A phenylalanine sits amid the largely helical site this antibody Fv faces on its target, an immunity protein from Gammaproteobacteria.

Target: MANMKEVIQNETLEDVLTVFALTSDYKQLDRLYTYSNFDVISSGELFAKYNELFHKGILEDKNGTVVKGTNWVAPKFVTDKKYGF

Starting design: VH: EVQLLESGGGLVQPGGSLRLSCAASGFTLSDYGMSWVRQAPGKGLEWVSSIYEPENKIYYADSVKGRFTISRDNSKNTLYLQMNSLRAEDTAVYYCARLIVRFSDNPDEAPVWGQGTTVTVSS VL: QAVLTQPASLSASPGASASLTCTLRSGINVGNYIIYWYQQKPGSPPQYLLRYGNDSIKQQGSGVPSRFSGSKDASANAGILLISGLQSEDEADYYCMIYHKNSAVFGGGTKLTVL

All structures and effects here are computed predictions, plausible but untested by experiment. Binder residues are marked HC (heavy chain) or LC (light chain), and unmarked residues belong to the target. Numbering is sequential along each chain.

Initially, that phenylalanine, Phe38, lies against HC Tyr52 and HC Ile100, while LC Ile34 and LC Ile57 meet Phe47.

## Round 1: LC 32 and 53

With tyrosine in place of both LC Asn32 and LC Gly53, the design is a far poorer predicted binder. The asparagine rests on Ala48 and the glycine grazes Phe47, but the variant cannot be placed reliably. One or both rings may lack room.

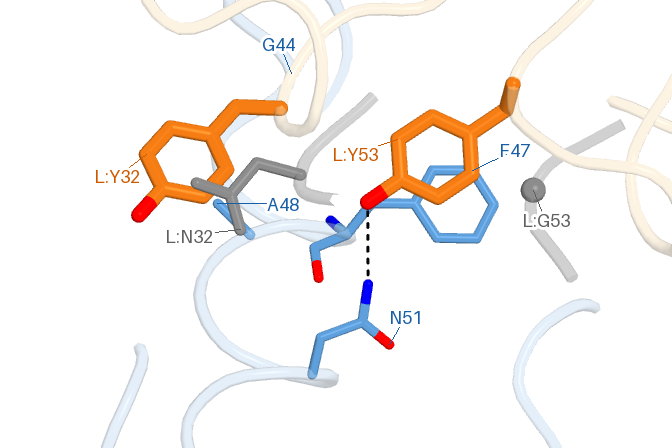
Tyrosines in place of LC Asn32 and LC Gly53, with old side chains gray, new ones orange, and target residues including Phe47 and Ala48 blue. Here and below, any dashes link polar atoms that lie close in one sampled model; the text goes by what most predictions agree on, which may be fewer bonds.

## Round 2: HC 55, LC 102

Methionine in place of HC Glu55 and glutamine in place of LC Asn102 leave predicted binding about level. Methionine finds new contacts with Ser36, Asn37 and Phe38, while glutamine keeps the Ser42 hydrogen bond but leaves Ser43. The starting design remains the incumbent.

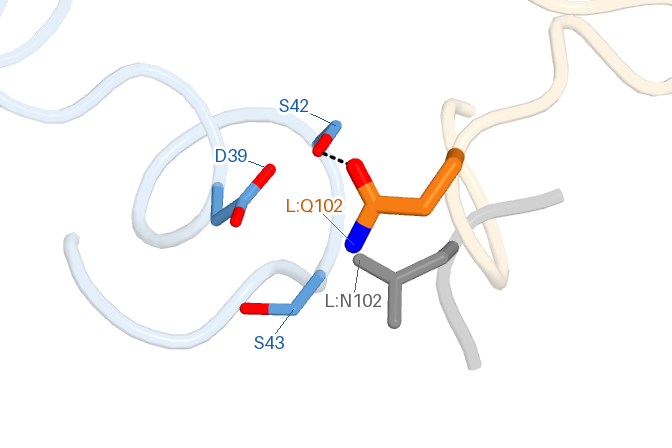
Glutamine in place of LC Asn102, near Ser42 and Ser43.

## Round 3: HC 103, LC 32

Glutamate in place of HC Phe103, with leucine in place of LC Asn32, is predicted to weaken binding severely. No dependable arrangement emerges. The phenylalanine lies against Tyr26, Lys27 and Asp30, so glutamate may sacrifice packing and repel Asp30, though the leucine could also contribute.

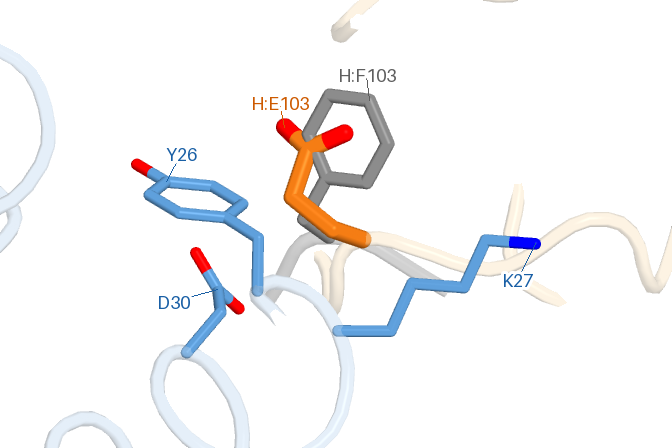
Glutamate in place of HC Phe103, near Tyr26, Lys27 and Asp30.

## Round 4: HC 33 and 102

With tyrosine in place of HC Gly33 and glutamate in place of HC Arg102, the modelled interaction gets stronger. Tyrosine leans on Phe38, which glycine hardly reaches. Glutamate retains contact with Tyr35 and adds a salt bridge to Arg31, suggesting a better charge match. Both mutations carry forward.

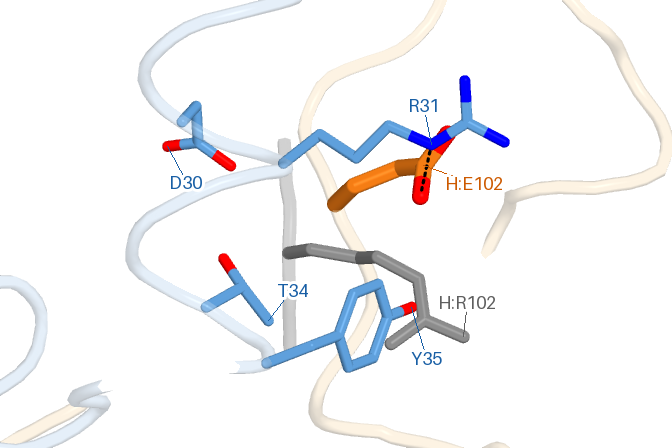
Glutamate in place of HC Arg102, near Arg31 and Tyr35.

## Round 5: HC 33 and 55

Glycine back in place of HC Tyr33, with glutamine in place of HC Glu55, makes little difference to predicted binding. The ring's packing against Phe38 goes, but glutamine hydrogen-bonds to the backbone of Thr34, Tyr35 and Phe38, perhaps compensating. The incumbent stays.

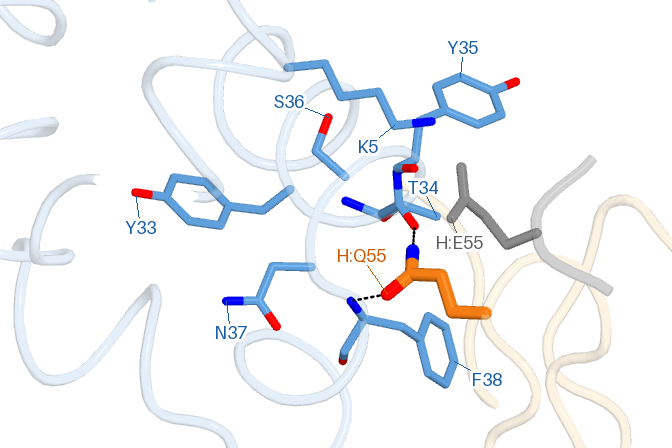
Glutamine in place of HC Glu55, near Thr34, Tyr35 and Phe38.

## Round 6: HC 33 and 111

Aspartate in place of HC Tyr33 and glutamate in place of HC Pro111 are predicted to impair binding greatly. The complex becomes uncertain. A carboxylate probably suits Phe38 poorly, and the proline, which has no consistent target contact, may support its loop's shape.

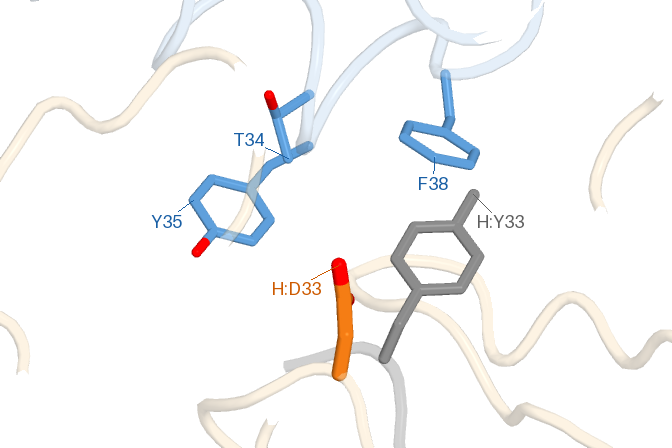
Aspartate in place of HC Tyr33, overlaid on the earlier pose near Phe38.

## Round 7: HC 52 and 109

Tryptophan in place of HC Tyr52 and isoleucine in place of HC Glu109 yield a comparable predicted binder. Tryptophan trades a hydrogen bond to the Tyr35 backbone for broader packing across Thr34, Tyr35 and Phe38. Isoleucine loses a glancing Tyr35 contact. Neither is kept.

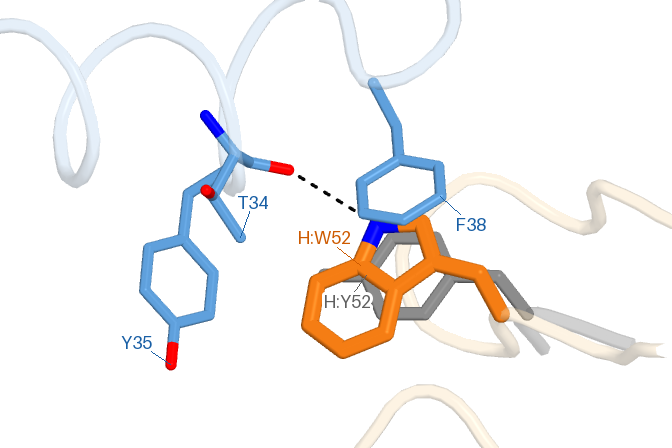
Tryptophan in place of HC Tyr52 near Tyr35 and Phe38, with the old binder overlaid on the new pose.

## Round 8: LC 53 and 100

With valine in place of LC Gly53 and threonine in place of LC His100, the modelled interaction gets much weaker. The originals only brush Phe47 and Ser42, respectively, and the variant's placement is unreliable. Together with round 1, this suggests that LC 53 has little room for a side chain.

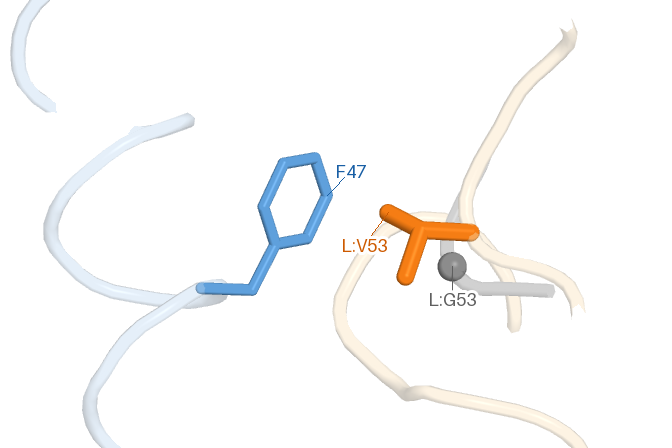
Valine in place of LC Gly53, near Phe47.

## Round 9: LC 33 and 99

Asparagine in place of LC Tyr33 and histidine in place of LC Tyr99 are predicted to strengthen binding. The first tyrosine contacts Ser43 and Gly44, and the second Phe38, Ile41 and Ser42, yet their replacements scarcely reach the target. The benefit may be indirect, as hydrogen bonds appear from HC Glu102 to Tyr35 and from LC Asn32 to Asn51. Both mutations join the incumbent.

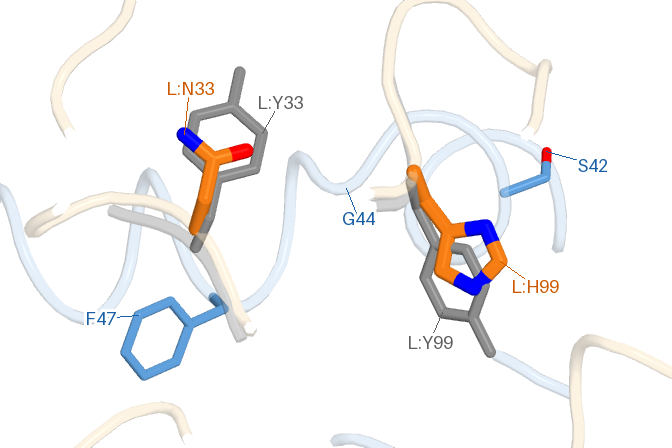
Histidine in place of LC Tyr99 and asparagine in place of LC Tyr33 near Ser42, Gly44 and Phe47, with the old binder overlaid on the new pose.

## Round 10: HC 55 and 100

With glutamine in place of HC Glu55 and serine in place of HC Ile100, predicted binding holds roughly steady. Glutamine removes a negative charge near Asp39 and adds hydrogen bonds to the target backbone, while serine gives up packing against Phe38 and Ser42. The effects may cancel, and the incumbent stands.

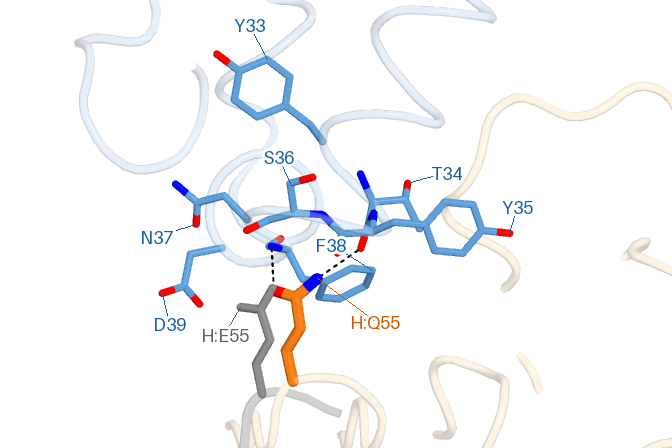
Glutamine in place of HC Glu55, near Tyr35, Phe38 and Asp39.

## Round 11: HC 100, LC 57

Tryptophan in place of both HC Ile100 and LC Ile57 makes a much poorer predicted binder. The HC isoleucine fits against Phe38 and Ser42, and the LC one against Tyr26, Phe47 and Tyr50. The variant finds no convincing fit, possibly because of crowding.

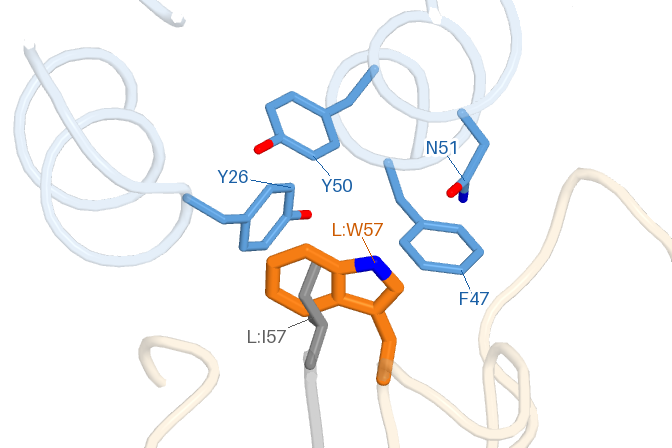
Tryptophan in place of LC Ile57, near Tyr26, Phe47 and Tyr50.

## Round 12: HC 100, LC 34

Methionine in place of HC Ile100 and tyrosine in place of LC Ile34 are predicted to impair binding sharply. Methionine loses hold of Phe38 and Ser42, and tyrosine only skims Phe47. Compact, branched isoleucines seem to fit these surfaces better.

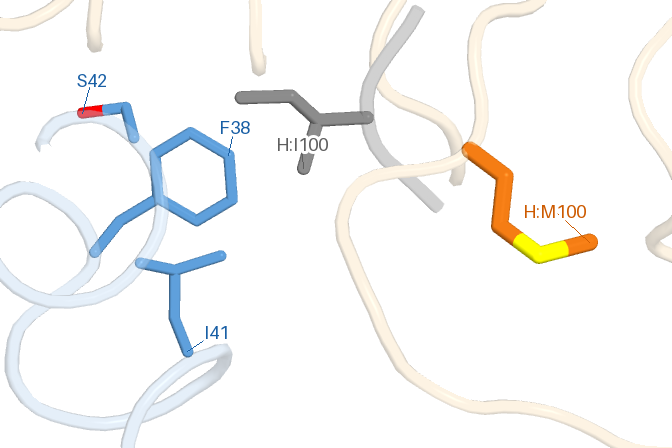
Methionine in place of HC Ile100, near Phe38, Ile41 and Ser42.

## Round 13: HC 52

Phenylalanine in place of HC Tyr52 is, by itself, predicted to improve binding. Removing the hydroxyl costs a hydrogen bond to the Thr34 backbone, but the ring now covers Thr34 and Tyr35 as well as Phe38. HC Pro54 and HC Glu55 settle against Tyr35, and the glutamate no longer sits close to Asp39. Closer packing and less repulsion plausibly outweigh the lost bond. This becomes the incumbent.

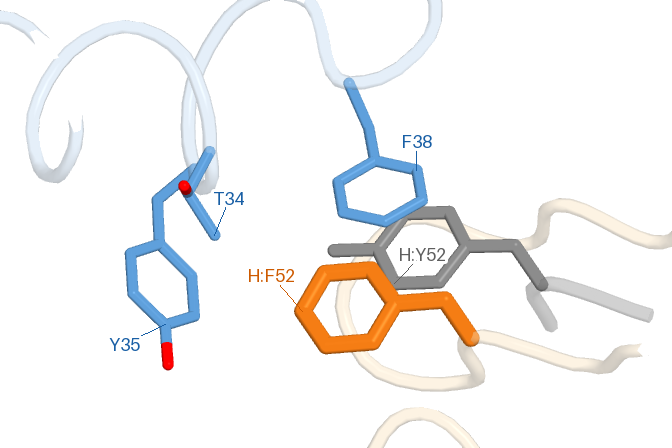
Phenylalanine in place of HC Tyr52, near Thr34, Tyr35 and Phe38.

## Round 14: LC 54 and 57

With isoleucine in place of LC Asn54 and valine in place of LC Ile57, the modelled interaction gets weaker. Both positions keep their aromatic partners, so local contacts do not explain it. Hydrogen bonds lost elsewhere, from LC Asn32 to Asn51 and between the LC Asn102 and Ser42 backbones, may matter.

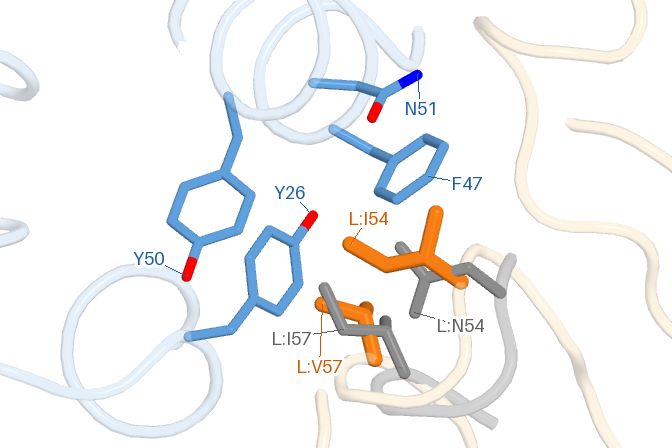
Valine in place of LC Ile57 and isoleucine in place of LC Asn54, near Tyr26, Phe47 and Tyr50.

## Round 15: HC 101, LC 54

Tyrosine in place of HC Val101 and methionine in place of LC Asn54 give a poorer predicted binder. Methionine preserves contact with Phe47, whereas tyrosine loses the valine's packing against Phe38, a possible cause.

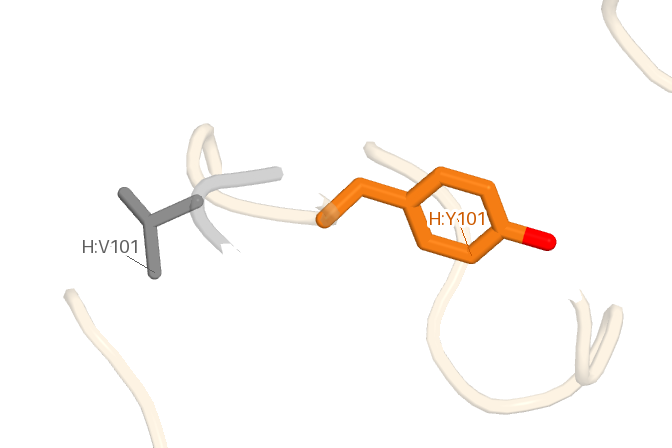
Tyrosine in place of HC Val101, with the old binder overlaid on the new pose and no target residue near enough to draw.

## Round 16: HC 55 and 59

Glutamine in place of HC Glu55 and arginine in place of HC Tyr59 are predicted to weaken binding. Glutamine again bonds to the target backbone. Arginine forms a salt bridge with Asp39, but this probably fails to repay the tyrosine's packing against Phe38 and Ser42 and its hydrogen bonds to Asp39 and Ser42.

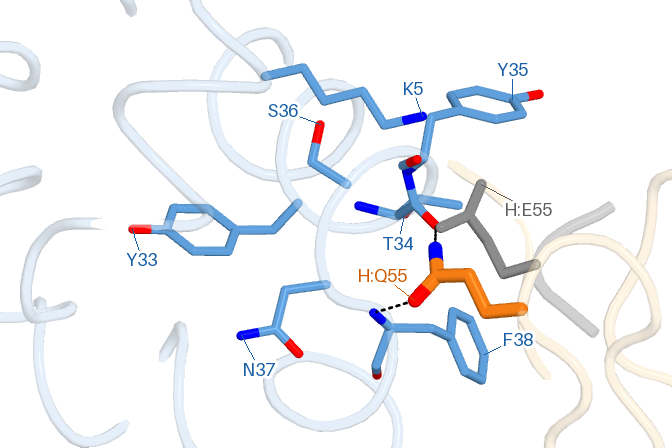
Glutamine in place of HC Glu55, near Thr34, Tyr35 and Phe38.

## What the predictions favor

The round 13 design is the best overall and a far better predicted binder than the start, with a confidently modelled interface. Its new residues are HC Tyr33, HC Phe52, HC Glu102, LC Asn33 and LC His99.

Final design: VH: EVQLLESGGGLVQPGGSLRLSCAASGFTLSDYYMSWVRQAPGKGLEWVSSIFEPENKIYYADSVKGRFTISRDNSKNTLYLQMNSLRAEDTAVYYCARLIVEFSDNPDEAPVWGQGTTVTVSS VL: QAVLTQPASLSASPGASASLTCTLRSGINVGNNIIYWYQQKPGSPPQYLLRYGNDSIKQQGSGVPSRFSGSKDASANAGILLISGLQSEDEADYYCMIHHKNSAVFGGGTKLTVL

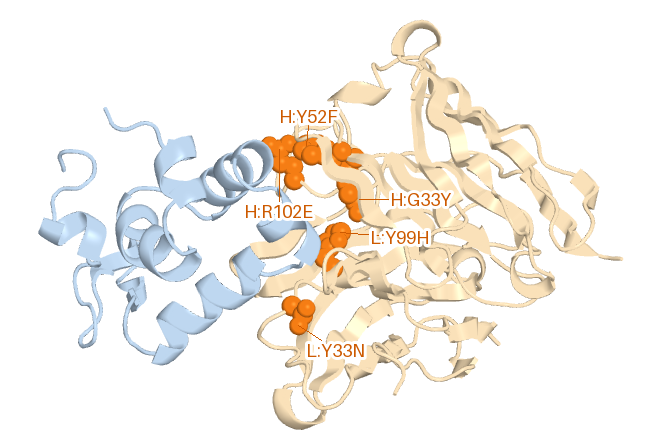
The final complex, with the target pale blue, the binder pale orange and mutated side chains as orange spheres.

Around Tyr35 and Phe38, the predictions favor aromatic packing from HC 33, 52 and 59, supported by HC Val101. Only the benefit of HC Phe52 is isolated, since every other mutation comes paired. They also favor acidic residues at HC 102 and 105, opposite Arg31 and Lys27, with HC Phe103 against Tyr26. LC Ile34 and LC Ile57 give Phe47 compact hydrophobic partners, while the small amides of LC Asn32 and LC Asn102 bond to Asn51 and Ser42.

The changes to avoid are those that accompany weaker predicted binding: enlarging LC Gly53, replacing LC Asn32 or LC Asn54 with hydrophobic or aromatic residues, swapping interface rings for charges, and putting long or bulky side chains where isoleucine or valine meets Phe38 or Phe47.